# Recognition of an Enterobacteriaceae cytoplasmic protein by a nanobody

The target was a cytoplasmic protein from Enterobacteriaceae.

Target sequence: MMNALELQALRRIFDMTIEECTIYITQDNNSATWQRWEAGDIPISPEIIARLKEMKARRQRRINAIVDKINNRIGNNTMRYFPDLSSFQSIYTEGDFIEWKIYQSVAAELFAHDLERLC

Starting nanobody, numbered sequentially along the chain: EVKLVESGGGLVQPGGSLRLSCAASGFTYGIDDMGWYRQTPGKQRDLVADIFIEGSTYYGDSVKGRFTISRDNTKNTVYLQMNSLKPEDTAVYYCAATPAFEWGTYYWGQGTQVTVSS

A model of the two together, with the target as the first chain:
């Protein structure tokens, strides 16, 4: 299950506005419903909770894979950081908005833990 | 079908050089990282070098400064330039690759033997 505060926190972890969430996650352009979810006024749709949990799991798998490589070696620990979607897509040509936000949140977390420098 | 084809292994004298290549095919959404692991009998596979599509590189402690990893994204091919080879570098070298956006899933080549001896 996921409560209203956890929804708010997860949206910020992925650096998404409510509008972006309604375009790319719910795909209904219904900001009013999302606002009510984050206010705790109505329960979050089970289908949307499942999508958010999958995004969170994919994020964690990337973190784990990179951390495993860092822990086993010495070297230049840098990771690209993509300020916009088009720069991400110039490298990850099949990447969509959600993939970009997952990637960005991983890079930011690894930097915050002093595990990666960003370039 | 995902396929990794290694080449370039062999026998070389201490202090010599080899260049390994691994060509990848069958990846639908591209390849995030490509790299090399090595294994000696009775031991687990150790990271030798890894390179991500965005350019970041990672090296095992024992090979840093002697080995250089690179990739050609137009050919989906990864290369390992191995210089100043030592008998301790003797191992089976495996190519590995991860599909873009499916992190945690590794595909492996068949391995190529590198032997460093007089």
């Amino acid at each position: 299950m996921m409560n209203a505060l956890e929804l708010q926190a997860l949206r910020r972890i992925f650096d998404m506005t409510i509008e972006e969430c309604t375009i790319y996650i719910t795909q209904d352009n219904n900001s009013a419903t999302w606002q009510r979810w984050e206010a705790g006024d109505i329960p979050i749709s089970p289908e949307i909770i499942a999508r958010l949990k999958e995004m969170k799991a994919r994020r964690q798998r990337r973190i784990n894979a990179i951390v495993d490589k860092i822990n086993n070696r010495i070297g230049n620990n840098t990771m690209r950081y993509f300020p916009d979607l088009s720069s991400f897509q110039s490298i990850y040509t099949e990447g969509d908005f959600i993939e970009w936000k997952i990637y960005q949140s991983v890079a930011a977390e690894l930097f915050a833990h002093d595990l990666e420098r960003l370039c | 079908e995902v396929k990794l084809v290694e080449s370039g292994g062999g026998l070389v004298q201490p202090g010599g050089s080899l260049r390994l290549s691994c060509a990848a095919s069958g990846f639908t959404y591209g390849i995030d990282d490509m790299g090399w692991y090595r294994q000696t009998p009775g031991k687990q596979r150790d990271l030798v070098a890894d390179i991500f599509i965005e350019g970041s590189t990672y090296y095992g402690d024992s090979v840093k400064g002697r080995f250089t990893i690179s990739r050609d994204n137009t050919k989906n091919t990864v290369y390992l330039q191995m210089n100043s080879l030592k008998p301790e570098d003797t191992a089976v070298y495996y190519c590995a690759a991860t599909p873009a956006f499916e992190w945690g899933t590794y595909y492996w080549g068949q391995g190529t033997q590198v032997t460093v001896s007089s």

All structures and outcomes described here were predicted by computation and assessed at the interface, with nothing measured experimentally.

## CDR3 against target R61 and R62

The first candidate, W103P in CDR3, ranked worse than the starting design. The tryptophan had rested against target R61 and R62, and with proline the nanobody could not be placed reliably. A broad aromatic ring suits arginine side chains, whereas proline offers little surface and restricts the backbone, so either lost packing or an altered loop could have been responsible. The starting design remained the baseline.

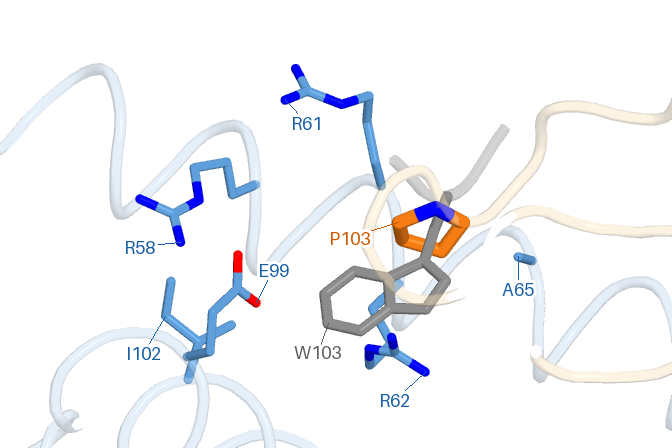
W103P near target R58, R61, R62 and I102, with the old side chain in gray, the new one in orange and target residues in blue. In every panel, a dashed line is a polar contact in that particular model; the text counts only contacts that most of the models share.

## The surface facing target K69

With D50G in CDR2, computed binding went down. The aspartate had lain against target K69 and formed a salt bridge with it, while the glycine variant gave no dependable pose. Removing a negative partner of the lysine was the likely cost.

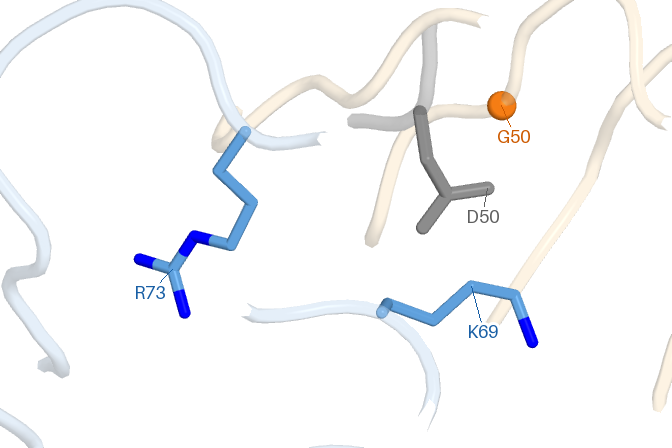
D50G beside target K69 and R73.

The paired mutations D33L/T57K also ranked below the baseline. In CDR1, D33 had made its own salt bridge to target K69, which leucine only grazed. Position 57 in CDR2 hardly reached target R73 as either threonine or lysine. Farther away, the backbone hydrogen bond from binder F101 to target R58 disappeared. The lost charge pairing was a plausible cause, although this candidate alone could not separate the mutations.

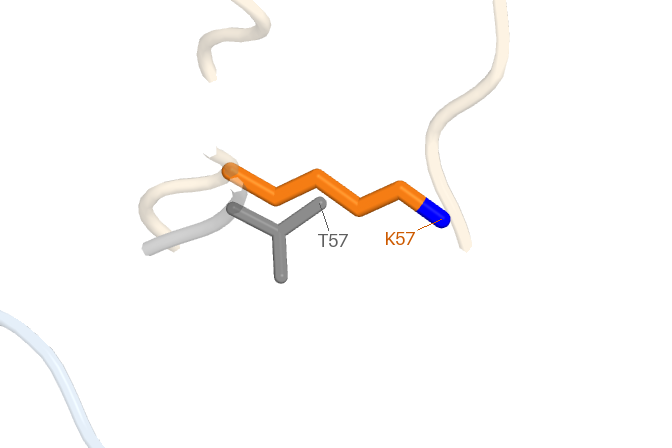
T57K from D33L/T57K, with no target residue near enough to be drawn.

D50R made the nanobody far less likely to bind, by the model. The salt bridge and packing with target K69 gave way to a complex too uncertain to interpret. Arginine would bring a bulky positive group toward target K69 and R73, which may explain why reversing the charge cost more than removing it.

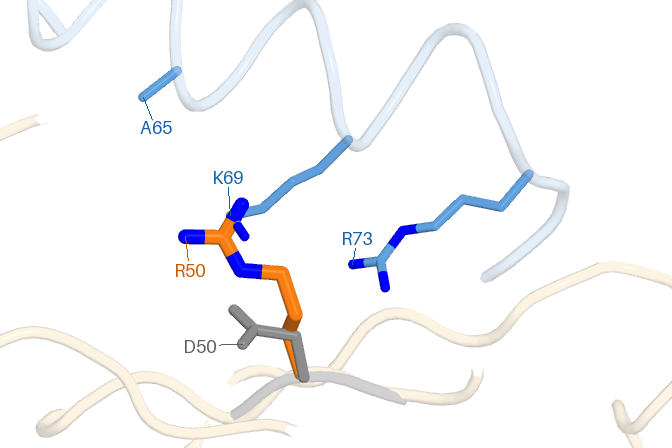
D50R laid onto the baseline pose, near target K69 and R73.

## CDR1 and the target loop at E94

G30V strengthened the modelled interaction and became the new baseline. Glycine had made no consistent contact, whereas valine packed against target E94 and formed a backbone hydrogen bond to it. Binder Y58 also gained packing with target E116, and binder D61 with target R73, although binder F101 lost its backbone hydrogen bond to target R58. Valine adds surface and allows fewer backbone conformations than glycine, so it may have steadied CDR1 against the target loop.

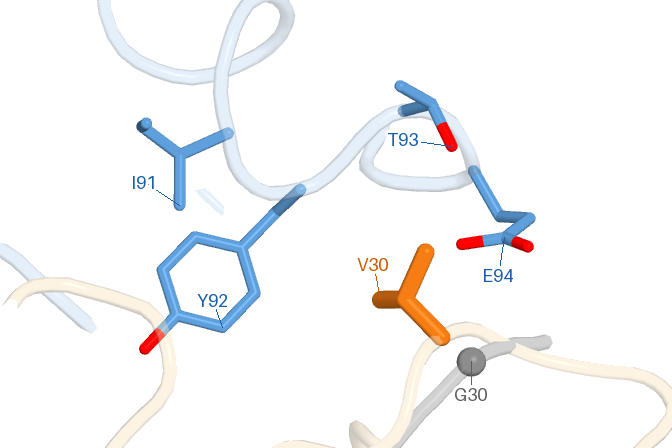
G30V alongside target I91, Y92, T93 and E94.

## CDR2 from target K69 to R80

T57K, made alone on the G30V baseline, left computed binding about the same and was not kept. Both side chains merely brushed target N77. This tolerance suggested that D33L had been the costly part of the earlier pair, though the baseline had since changed.

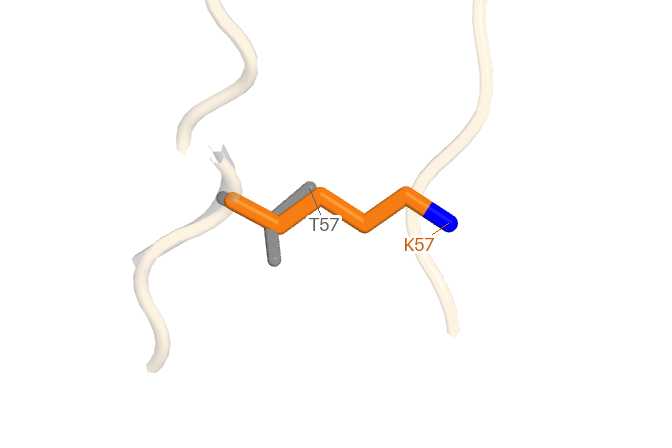
T57K, with no target residue close enough to show.

D50Q was expected to reduce affinity. Glutamine still lay against target K69 but could not form the salt bridge. Nearby packing also loosened, as binder L47 and F52 lost target K69 and binder Y58 lost target I66. Together with the glycine and arginine results, this suggested that position 50 needed a negative charge and that polarity alone was insufficient.

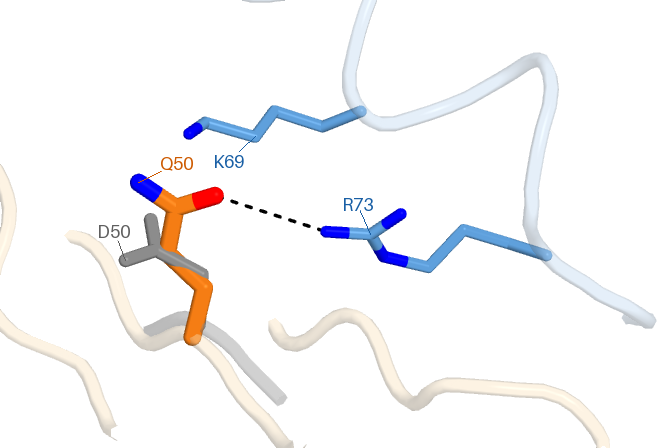
D50Q next to target K69 and R73.

The candidate carrying E54L ranked far worse. Binder E54 had accepted a hydrogen bond from the backbone of target R80 while packing against target R80 and Y92. With leucine, no reliable pose emerged. A hydrocarbon side chain cannot accept that bond, and may have left a target backbone group covered but without a partner.

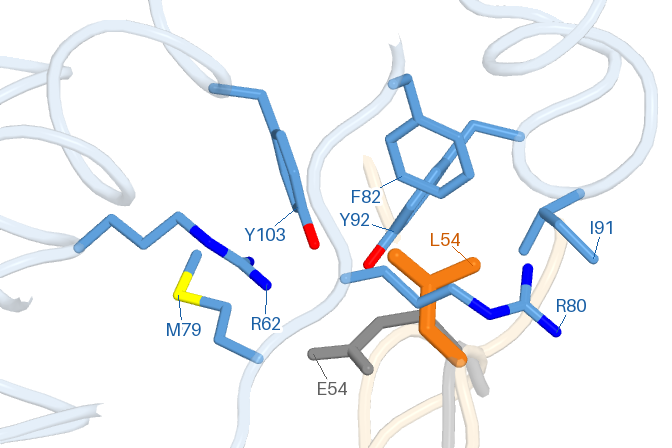
E54L laid onto the baseline pose, among target M79, R80, F82 and Y92.

At the same position, E54R sharply lowered computed binding and likewise left the pose unresolved. Arginine is long and polar, but its side chain donates hydrogen bonds where glutamate had accepted one. It would also put positive charge beside target R80. Both results pointed to a need for an acceptor here.

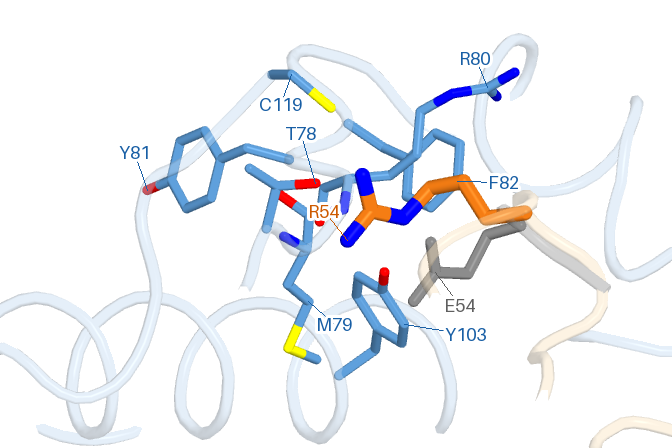
E54R laid onto the baseline pose, near target T78, M79, R80 and Y103.

With D50Y/E54D, the modelled interaction weakened and the nanobody shifted on the target. Binder Y50 lay against target G75, giving up the salt bridge to target K69. The shorter binder D54 formed a salt bridge with target R80 in place of the bond to its backbone.

In the shifted pose, binder F52 and Y58 met target N76, and binder W103 met target Y92. However, the hydrogen bonds from binder V30 to target E94 and from binder Y37 to target K69 were lost, as was the salt bridge from binder D32 to target R62. The new contacts apparently did not make up for the old polar network, and neither mutation could be blamed alone.

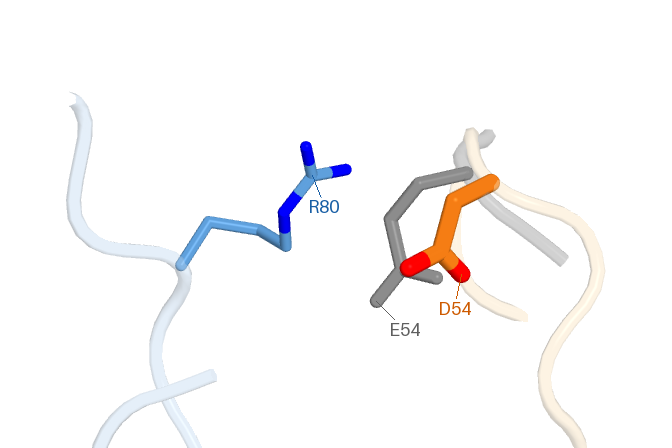
E54D beside target R80, with the baseline binder laid onto the new pose.

F52I/T57K ranked better, and both mutations joined G30V in the baseline. Phenylalanine had packed against target K69, whereas isoleucine only lightly touched target R62 and Y92. Position 57 stayed at the fringe of target N77. Binder D33 gained a salt bridge to target R62, while binder Y37 lost its hydrogen bond to target K69.

Because T57K alone had been neutral on the same baseline, F52I probably drove the gain. Its own contacts were slight, so the smaller side chain may have helped by letting neighboring charges pair more favorably.

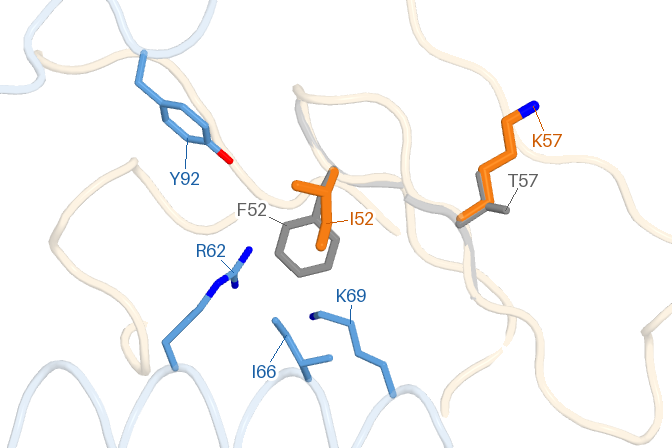
F52I/T57K with target R62, I66, K69 and Y92.

For Y59I/T98N, computed binding fell. Binder Y59 had made a backbone hydrogen bond to target R73, while isoleucine bonded through its backbone to target N72 and packed against target I74. Position 98 in CDR3 had no stable contact before or after.

Other contacts formed along the same target stretch, with binder L47, S56 and K57 engaging target N72, R73 and I74, respectively. Meanwhile, binder D50 lost its packing with target K69, and binder Y58 with target I66 and I70. Trading away that packing appeared unfavorable, but the share due to each mutation was unclear.

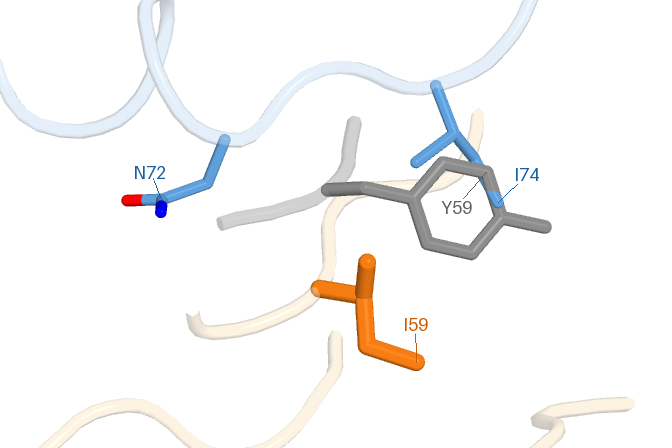
Y59I beside target N72 and I74.

## CDR3 between target R62 and Y92

A100W/W103I was expected to reduce affinity greatly. The small binder A100 had sat against target Y92, whereas tryptophan reached target R62, E99 and Y103. At binder position 103, isoleucine packed against target R61 and R62 but lacked the former backbone hydrogen bond to target R61 and the contact with target Y103.

Although binder V30 gained packing with target E94, binder F101 came away from target F88 and Y92, and binder D33 lost its salt bridge to target R62. Extra bulk at position 100 may have displaced the neighboring phenylalanine, though removing the ring at 103 could also have contributed.

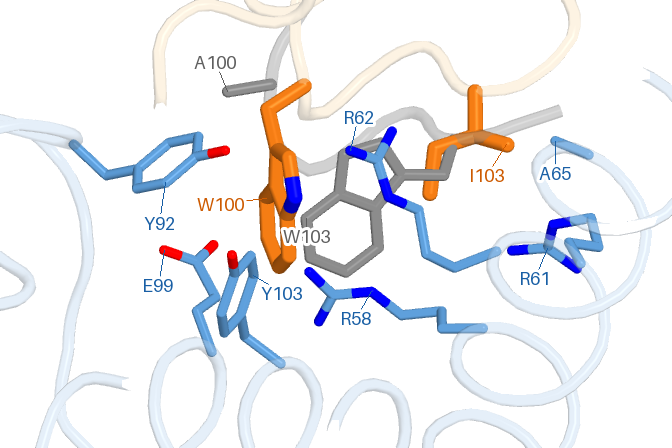
A100W/W103I among target R61, R62, Y92, E99 and Y103.

## CDR2 along the target strand at T78

The S56G candidate was less likely to bind, by the model. Serine had hydrogen-bonded to the backbone of target T78, and glycine replaced this with a bond between the two backbones. Contact therefore survived, but losing the hydroxyl and adding flexibility may have made this part of CDR2 less secure.

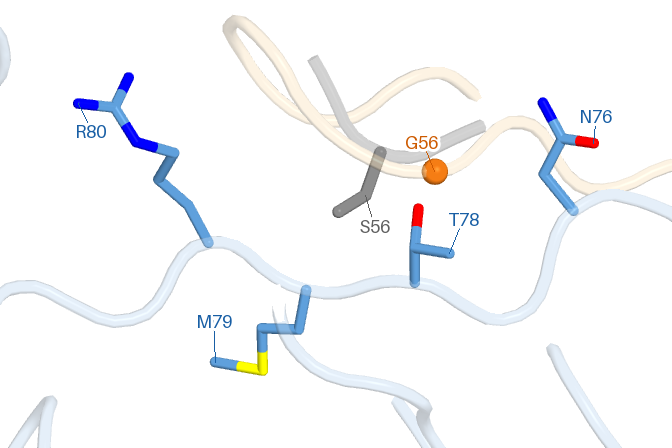
S56G near target N76, T78, M79 and R80.

Combining mutations as S56G/T98N gave a candidate that ranked far below the baseline. Glycine now scarcely met target T78, and binder E54 lost its hydrogen bond to the backbone of target R80. Binder N98 just reached target R62, where threonine had made no lasting contact. Comparison with S56G alone implied that T98N added a penalty in this setting, though its own faint contact did not explain why.

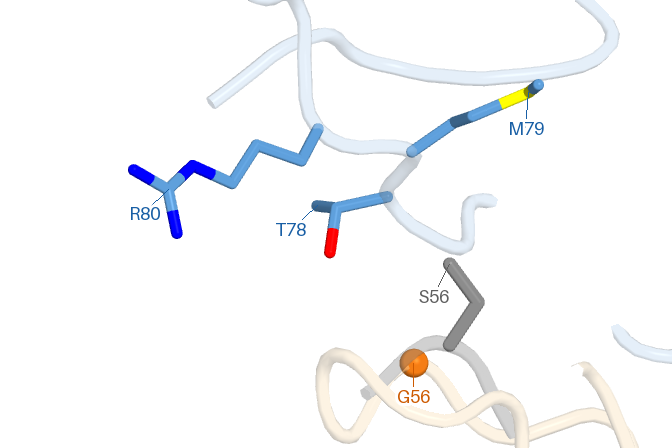
S56G from S56G/T98N, beside target T78, M79 and R80.

## The CDR1 edge near target E94

Y29F raised computed binding and was carried forward. Tyrosine had leaned on target E94, but phenylalanine made no persistent target contact, and binder V30 lost its backbone hydrogen bond to that glutamate. The gains appeared in CDR3, where binder E102 formed a salt bridge and a backbone hydrogen bond with target R61, despite approaching the like charge of target E54. Releasing CDR1 may have let CDR3 settle differently, but the local contacts did not account for the improvement.

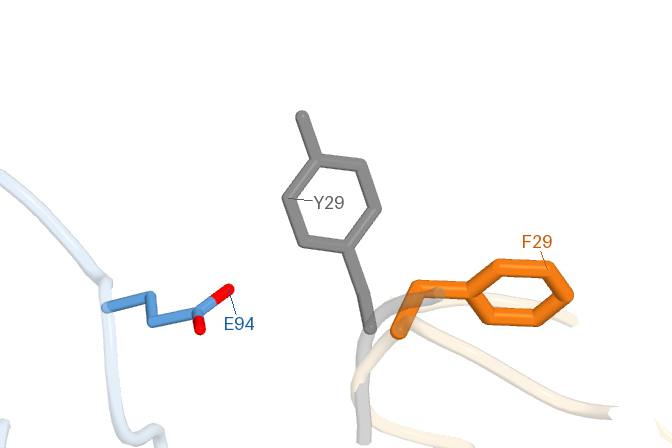
Y29F near target E94.

## The interface as a whole

The best design overall carried Y29F/G30V/F52I/T57K. It ranked far better than the starting nanobody, and its interface was predicted with moderate confidence.

Final sequence: EVKLVESGGGLVQPGGSLRLSCAASGFTFVIDDMGWYRQTPGKQRDLVADIIIEGSKYYGDSVKGRFTISRDNTKNTVYLQMNSLKPEDTAVYYCAATPAFEWGTYYWGQGTQVTVSS

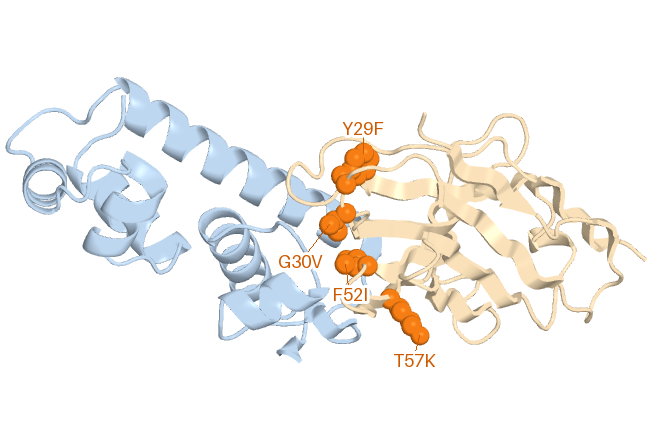
The final complex, with the target in pale blue, the binder in pale orange and the side chains of Y29F/G30V/F52I/T57K as orange spheres.

The predictions favored an acidic binder surface opposite the target's basic side chains. Binder D32 and D33 paired with target R62, binder D33 and D50 with target K69, and binder E102 with target R61. Along the target strand, they favored side chains able to hydrogen-bond to backbone, with glutamate at binder position 54 for target R80 and serine at 56 for target T78.

Aromatic and aliphatic packing completed the modelled interface. Binder Y58 covered target K69 and I70 and hydrogen-bonded to target E116, while binder W103 lay against target R62 and I102. Binder I53, the small A100 and the aromatic F101 gathered around target Y92. The preferred phenylalanine at 29, valine at 30 and isoleucine at 52 seemed to help indirectly, since none was a main contact in the final complex. Position 57 accepted threonine or lysine.

The predictions argued against neutral or positive replacements for the acids at binder positions 50 and 54, glycine at 56 and proline at 103. Less directly, paired mutations cautioned against losing the charge at 33, placing asparagine at 98, or enlarging 100 while shrinking 103. They favored keeping the charge pairs, strand hydrogen bonds and central aromatic contacts intact while adjusting the residues beside them.